# Fitting a nanobody to an ArsR/SmtB metalloregulator

A histidine sat on one of the target's helices with leucines for neighbours, a polar ring beside a greasy patch. It belonged to an ArsR/SmtB family metalloregulatory transcription factor from Thermodesulfobacteriaceae, and our binder was a nanobody. Every structure and binding effect here was inferred by computation, and none was observed in an experiment.

Target: MDLIRLTKVLKALSDPTRLEIVALLSFRPHCVCELVNIIGFSQPTISRHLQVLTDAGITSFEKSKFFIIYKLSPKDEFTHKILDTLLEELKKQGLYDEIISKTTPNSQFLFQSLKTNTLKEGGSA

Starting nanobody: QVQLVESGGGLVQAGGSLRLSCAASGRAFRVNSLGWFRQAPGKEREFVAVVTSYLSRTDYAHSVKGRFTISRDNAKNTVYLQMNSLKPEDTAVYYCAVIDYTSPDDYKLYWGQGTQVTVSS

Predicted complex (target, then binder):
Amino acid sequence: MDLIRLTKVLKALSDPTRLEIVALLSFRPHCVCELVNIIGFSQPTISRHLQVLTDAGITSFEKSKFFIIYKLSPKDEFTHKILDTLLEELKKQGLYDEIISKTTPNSQFLFQSLKTNTLKEGGSA
Amino acid sequence: QVQLVESGGGLVQAGGSLRLSCAASGRAFRVNSLGWFRQAPGKEREFVAVVTSYLSRTDYAHSVKGRFTISRDNAKNTVYLQMNSLKPEDTAVYYCAVIDYTSPDDYKLYWGQGTQVTVSS
């Protein structure tokens, strides 16, 4: 990791809206439409924030039918450590749980789908 | 792509303990939730435990809660399952898995080869 790369990661995380996006994506993947509804800014504004995060190697996206789905996908171990540290602090301050309460359907559904005996196959390991 | 290699299985008496390990390769290990699943003879593979990539949030199947503990060590790309107070009904092939959530309601599972756990009465 060189200084330019490090600076790009830190600049991408130095924004309240992008921290909220990071918290939401750490919980589960979201489409742009969900982030717009949760955060309350326009779609072009949310998309710009997501592009800053993606360009910094913090998020990635993929198409799923008619939606573009974003998730956390840090490029390297340093970026992962920074994200985990920031998320720990958000949790400690009560901000993480407040942010996560805004997403629907909800956090419990994600683990509940694993607890059903209806498992989906992925690709080969 | 990810490769997953489980170890630590074996034969143990009821009431005993085992610790399973799963070594993983690739970036998918760090960015995804990790889980343990098991399959007893003649049964479908079932969920045992999950740990998230951030904040180390965990959850467990009801049948193992309080007895099993999942943990992860991102520096070693390894996930563990500590199994205590084992019962004959815990006998199964145990699989570690990468859980790749692809949408709010959808996921893909990438499996290892499995390790046999046999709990004798």
């Amino acid at each position: 990791m060189d200084l330019i790369r490090l600076t790009k990661v830190l600049k991408a995380l130095s924004d309240p809206t992008r921290l909220e996006i990071v918290a939401l994506l750490s919980f589960r993947p979201h489409c742009v439409c969900e982030l717009v509804n949760i955060i309350g800014f326009s779609q072009p504004t949310i998309s710009r924030h997501l592009q800053v995060l993606t360009d910094a190697g913090i998020t990635s996206f993929e198409k799923s039918k008619f939606f573009i789905i974003y998730k956390l996908s840090p490029k390297d171990e340093f970026t992962h450590k920074i994200l985990d540290t920031l998320l720990e602090e958000l949790k400690k301050q009560g901000l993480y749980d407040e942010i996560i309460s805004k997403t629907t359907p909800n956090s419990q559904f994600l683990f509940q789908s694993l607890k059903t005996n209806t498992l989906k196959e992925g690709g080969s390991a | 792509q990810v490769q997953l290699v489980e170890s630590g299985g074996g034969l143990v008496q009821a009431g005993g303990s085992l610790r399973l390990s799963c070594a993983a390769s690739g970036r998918a290990f760090r960015v995804n939730s990790l889980g343990w699943f098991r399959q007893a003879p003649g049964k479908e593979r079932e969920f045992v435990a999950v740990v998230t990539s951030y904040l180390s949030r965990t959850d467990y199947a009801h049948s193992v809660k309080g007895r099993f503990t999942i943990s992860r060590d991102n520096a070693k790309n390894t996930v563990y399952l500590q199994m205590n107070s084992l019962k004959p009904e815990d006998t199964a092939v145990y699989y570690c898995a990468v859980i790749d959530y692809t949408s709010p309601d959808d996921y893909k599972l990438y499996w290892g080869q499995g390790t046999q756990v046999t709990v004798s009465s």

Residues were numbered sequentially along each chain, without an antibody numbering scheme. The histidine was target H80, and the binder's CDR2 loop lay against it and the nearby L87. CDR1 met target S73 and P74, while CDR3 and the framework covered the stretch from L110 onward. Each trial was made on the running best and compared with it.

## Y54->F/D106->P

This first pair of swaps ranked worse than the start. Binder Y54 had nestled among target S26, L72, H80, L83, D84 and L87, and D106 in CDR3 had formed a salt bridge with target K120. Afterwards, the binder could not be placed reliably. Proline removed a charge and restricted the backbone, which may have mattered, but the two swaps were not separated.

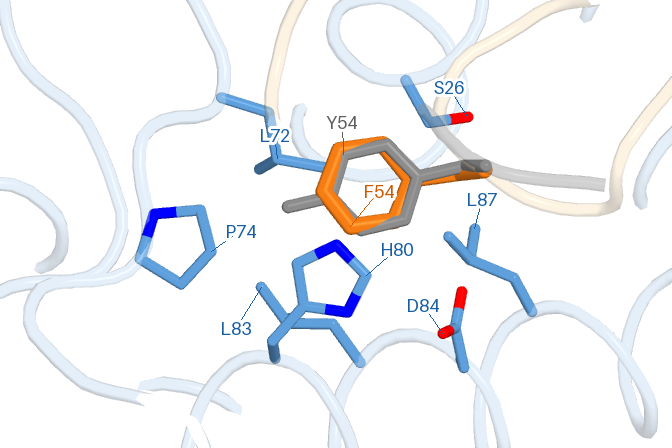
Y54->F near target L72, H80 and L87, with the old side chain gray, the new one orange and target residues blue. Here and below, any dashes link polar atoms that lie close in one sampled model; a bond that most other predictions lack is treated as absent in the text.

## I99->V/T102->Y

These CDR3 swaps also ranked worse. Binder I99 had rested on target L114, while T102 only grazed E62 and I69. The variant had no dependable pose, so shortened packing at 99 and crowding at 102 both remained possible causes.

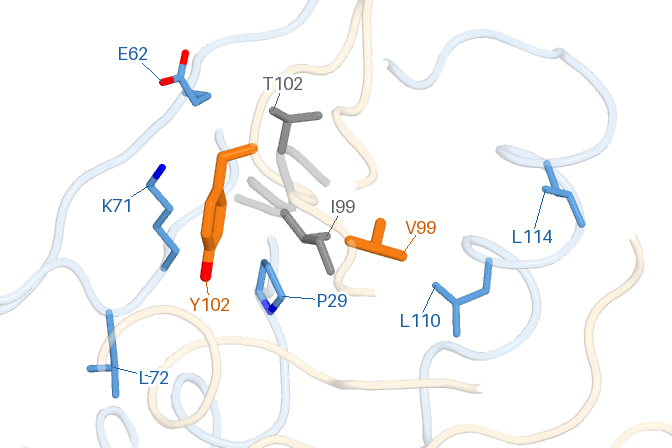
I99->V/T102->Y near target E62, K71 and L114.

## V31->D/Y54->F/Y101->W/K108->R

Together, these four ranked better and became the running best. Binder D31 hydrogen-bonded to target S73 but gave up valine's contact with P74. F54 kept tyrosine's partners and added P74, W101 stayed on target P29 and L110, and R108 lost lysine's contact with G122.

No single swap could take the credit. Still, the largely hydrophobic pocket evidently accepted a ring without a hydroxyl, which cast suspicion on the proline in the first trial.

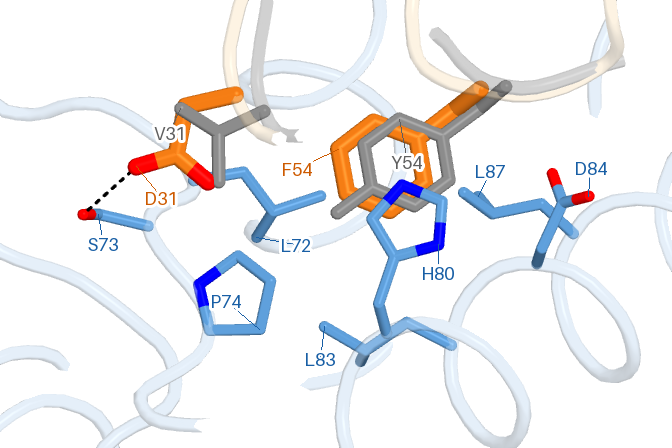
V31->D/Y54->F near target S73, P74, H80 and L87.

## T52->K/L55->D

The design ranked far worse with these two CDR2 charges. Binder T52 had brushed target F111. L55 had lain against L87, E88 and Y96, its backbone hydrogen-bonded to D84. No trustworthy pose emerged, plausibly because aspartate put a negative charge beside two acids and removed hydrophobic packing.

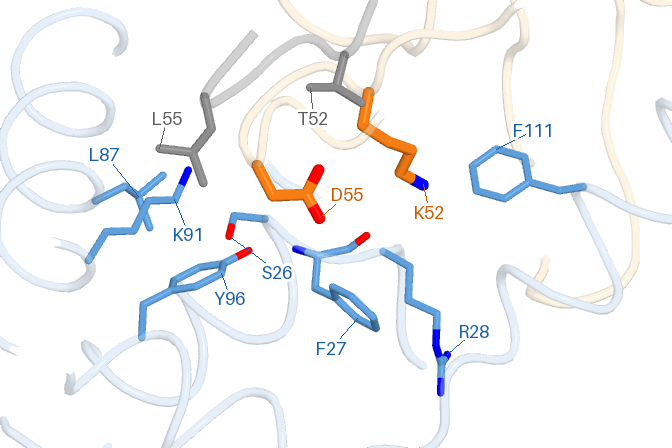
T52->K/L55->D near target L87, Y96 and F111.

## D31->L/W101->L

Two leucines ranked worse. Binder L31 traded the hydrogen bond to target S73 for contact with P74, and L101 still reached P29 and L110. Elsewhere, F54 lost touch with target D84, while Y107 and R108 gained contacts with T118 and G122. The contacts gave no clear explanation, though leucine offered less surface than tryptophan.

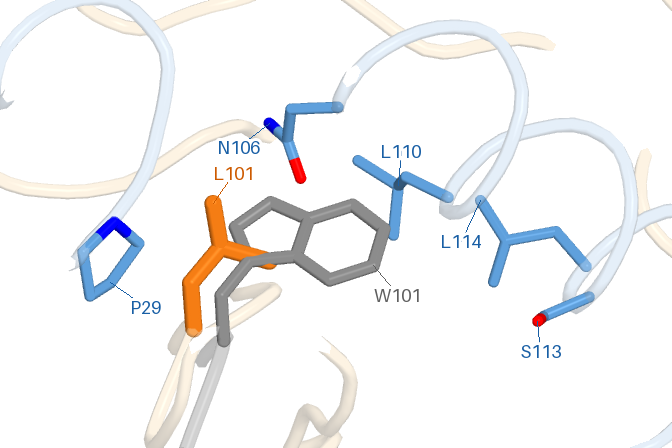
W101->L near target P29, L110 and L114.

## L55->I/D100->G

This combination ranked worse too, and its placement was uncertain. Isoleucine kept binder position 55 hydrophobic but moved the branch toward the backbone, perhaps fitting target L87 and Y96 less well. Glycine at 100 could not keep the salt bridge to target K71, and it may have loosened CDR3.

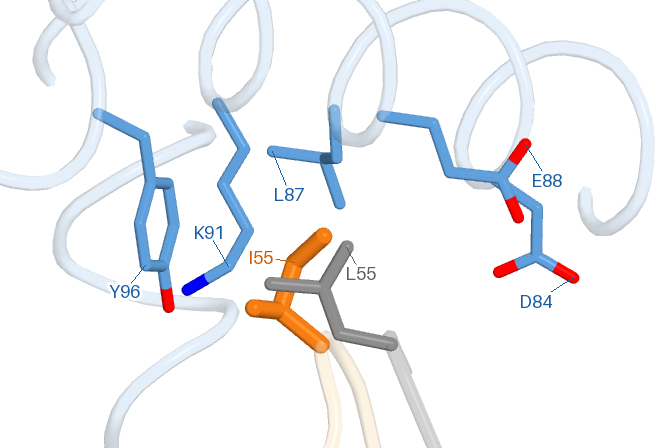
L55->I near target L87, E88 and Y96.

## S53->R/P104->D

Here the variant ranked far worse. Binder S53 had made a backbone hydrogen bond to target H80, and P104 had skimmed R28, E34 and F109. With no reliable pose, we could only infer causes: arginine may have been too bulky, or aspartate may have relaxed the loop and repelled E34.

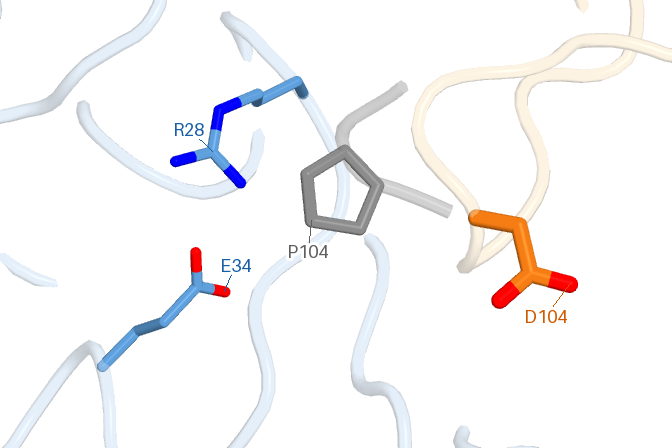
P104->D near target R28 and E34, with the variant laid onto the earlier design's pose.

## F54->K/L55->D/D59->E/P104->Q

These four swaps ranked far worse, leaving the binding mode unresolved. Binder F54 and L55, both of which had covered target L87, became charged. D59, which had touched target F111 and paired with K115, grew longer, and position 104 lost its proline. Charging the hydrophobic tip of CDR2 seemed the likeliest problem.

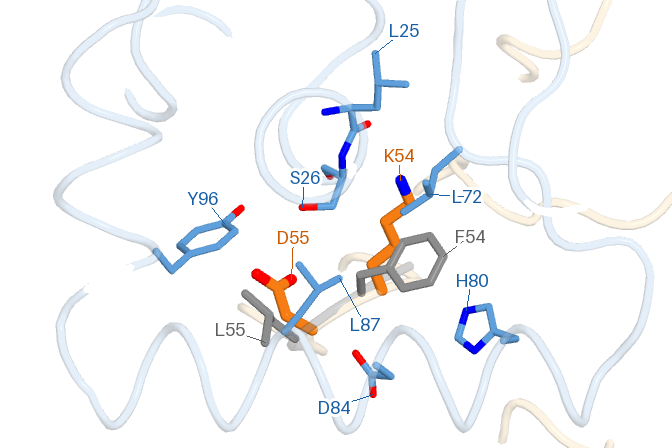
F54->K/L55->D near target L72, H80, L87 and Y96, with the variant laid onto the earlier design's pose.

## D31->I/T102->I/L109->A

This trio ranked better and was carried forward. Binder I31 lay on target S73 and P74 without aspartate's hydrogen bond, I102 lightly touched P29 and I69, and A109 gave up leucine's packing on L114 and L119. Binder R108 gained a salt bridge to target E62, while the backbone bonds to H80 and D84 disappeared.

Since isoleucine at 31 had the same partners as the earlier leucine, W101->L became the stronger suspect in that earlier trial.

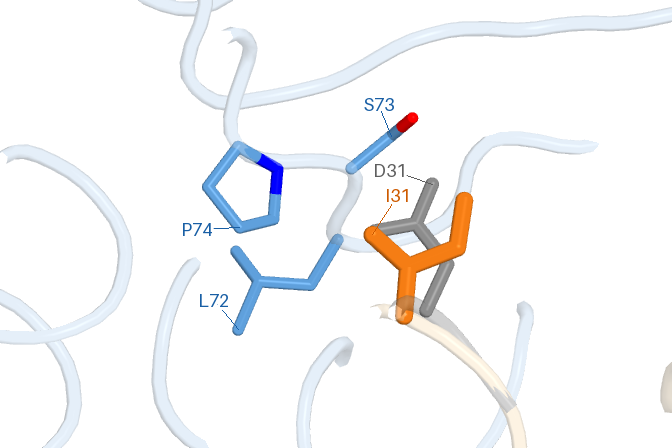
D31->I near target L72, S73 and P74.

## L55->F/D100->E/I102->L/Y107->N

Despite mostly conservative chemistry, this set ranked far worse and yielded no credible pose. Phenylalanine may have crowded binder L55's seat on target L87 and Y96, and glutamate lengthened the partner of K71. Asparagine removed the ring that had rested on target S113 and L114. Binder I102 had had little contact to lose.

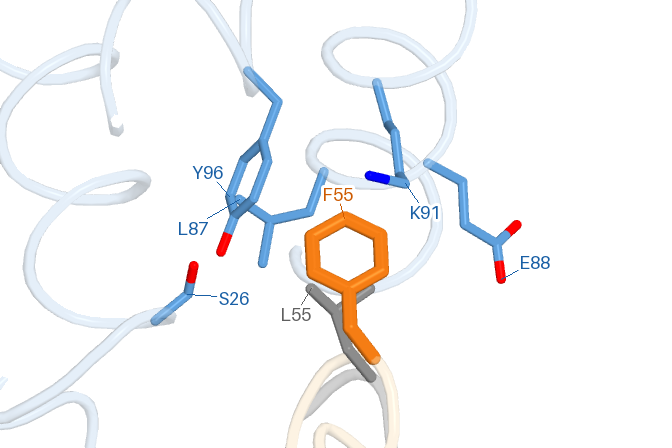
L55->F near target L87, E88 and Y96.

## R27->Y/R57->W/D59->Y

Three aromatic swaps ranked far worse. Binder R27 had hydrogen-bonded to target S73 and the P74 backbone, R57 had leaned on F27, and D59 had paired with K115. The new complex could not be modelled with confidence. Bulky rings were probably poor substitutes for those polar interactions.

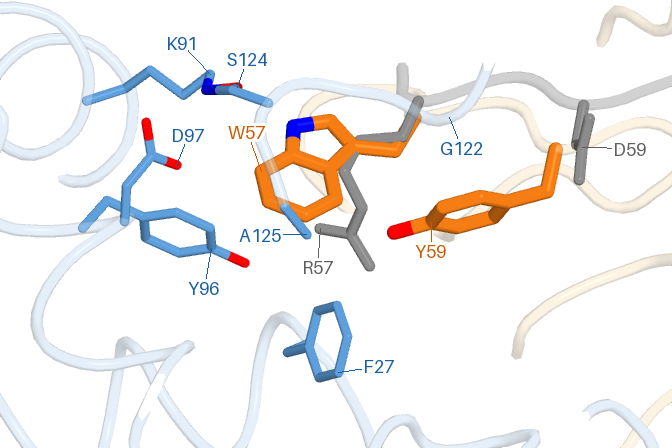
R57->W/D59->Y near target F27, K91 and Y96.

## S33->D/T52->S

These small swaps ranked better, giving a new running best. Binder position 33 made no lasting target contact before or after, and S52 lost threonine's packing on target F111. Binder R27 picked up contact with target D76, but the contacts did little to explain the gain.

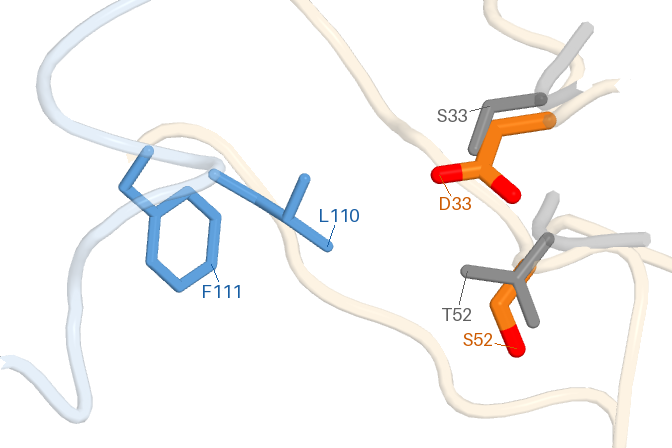
S33->D/T52->S near target L110 and F111.

## L34->V/S53->A

Trimming these two side chains ranked better, and both were kept. Binder position 34 stayed off the interface, while A53 only brushed target H80, where serine had hydrogen-bonded. Binder Q1, R57 and P104 gained contacts with target A125, Y96 and P105, respectively. F54 lost target L83, and W101 lost a backbone bond to K71. The benefit may have come indirectly, through loop positioning.

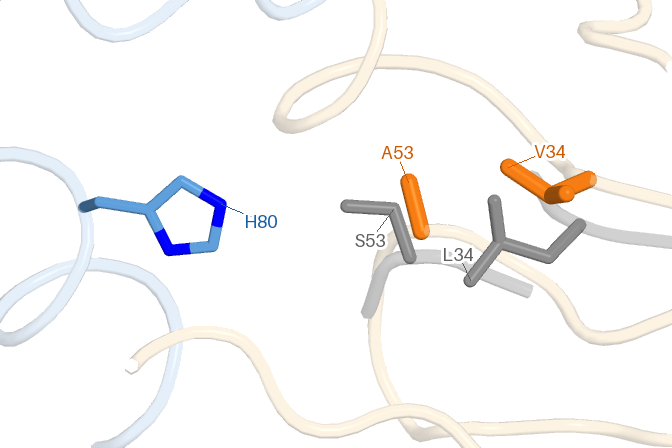
L34->V/S53->A with target H80.

## S52->T/A109->L

Restoring two original residues ranked better and replaced the running best. Binder T52 again packed on target F111, which serine had only grazed. L109 kept alanine's backbone bond to target G122 but lost the one to K120, and binder R108 and Y110 slipped off G122. Threonine's methyl against the aromatic ring was a plausible source of the gain, though it was not isolated.

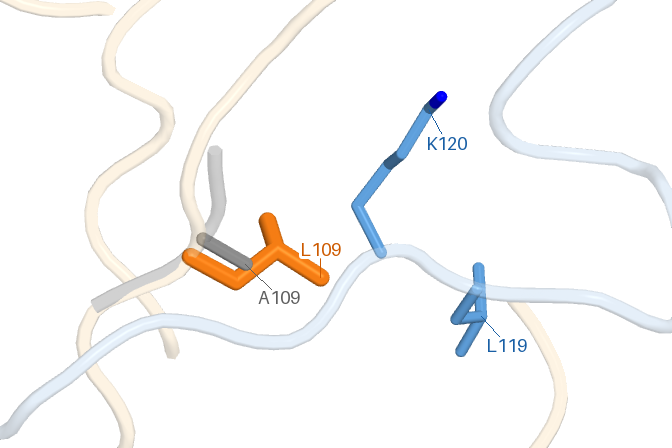
A109->L near target L119 and K120.

## T52->W/L109->W/Y110->I

This variant ranked far worse, and the binder shifted on the target. Binder W52 left target F111 for Q108. W109 exchanged the G122 backbone bond for packing on L110, F111 and L114, and I110 lost tyrosine's contacts with G123 and S124.

Binder R27 and D33 found new partners in target E62 and S107, but the R30 salt bridge to E77 vanished, as did I31's contact with P74 and F47's with L114. The large rings may have forced this rearrangement.

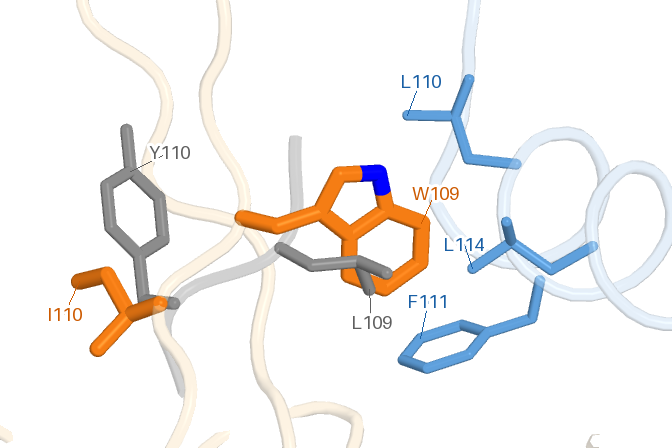
L109->W/Y110->I near target L110, F111 and L114, with the old binder laid onto the new pose.

## P104->V/D105->N

The design ranked worse with this CDR3 pair. Binder V104 still touched target R28 and P105 but lost proline's backbone bond to S113. N105 made a backbone bond to K120, which aspartate had only skimmed. Binder I31 lost target S73, and D100 escaped a nearby like charge, E62. Proline may have been holding the loop in a useful shape.

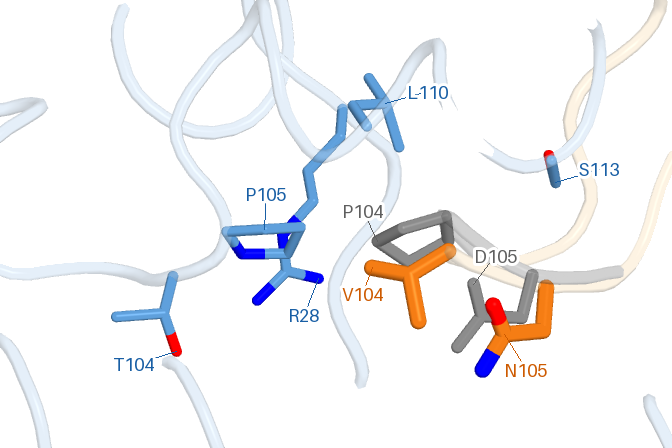
P104->V/D105->N near target R28, P105 and S113.

## What this target wanted

The overall best came from the S52->T/A109->L trial. It ranked far better than the start, with a confidently predicted interface, and carried V31->I/S33->D/L34->V/S53->A/Y54->F/Y101->W/T102->I/K108->R.

Final nanobody: QVQLVESGGGLVQAGGSLRLSCAASGRAFRINDVGWFRQAPGKEREFVAVVTAFLSRTDYAHSVKGRFTISRDNAKNTVYLQMNSLKPEDTAVYYCAVIDWISPDDYRLYWGQGTQVTVSS

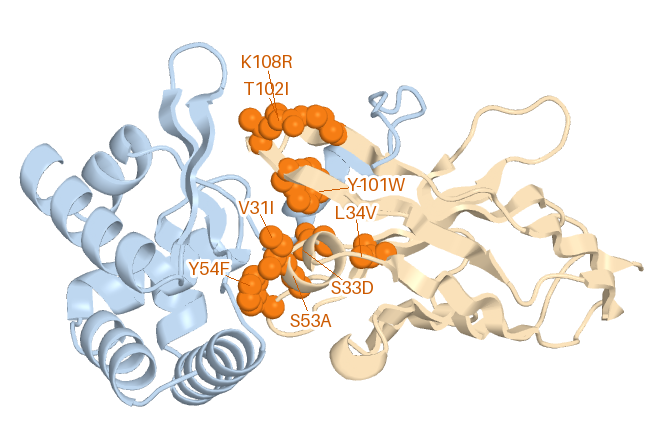
The whole final complex, with the target pale blue, the binder pale orange and side chains that differ from the start as orange spheres.

The predictions favored a hydrophobic CDR2 tip, with an aromatic at binder 54 against target L72, H80 and L87, and leucine at 55 against L87 and Y96. Beside them, they favored small side chains at 53 and 52, the latter a threonine on target F111. Binder I31 covered target P74, W101 and Y107 reached L114, and the framework's F37, R45 and W111 surrounded L119.

Around this packing, the favored design paired binder R30, D59, D100 and R108 with target E77, K115, K71 and E62, respectively. The combinations to avoid put charge at 54 or 55, put long or bulky residues at 52 or 53, or replaced L55, D59, D100 or P104. Because swaps always came in groups, these were predicted preferences of combinations, and no single residue's contribution was established.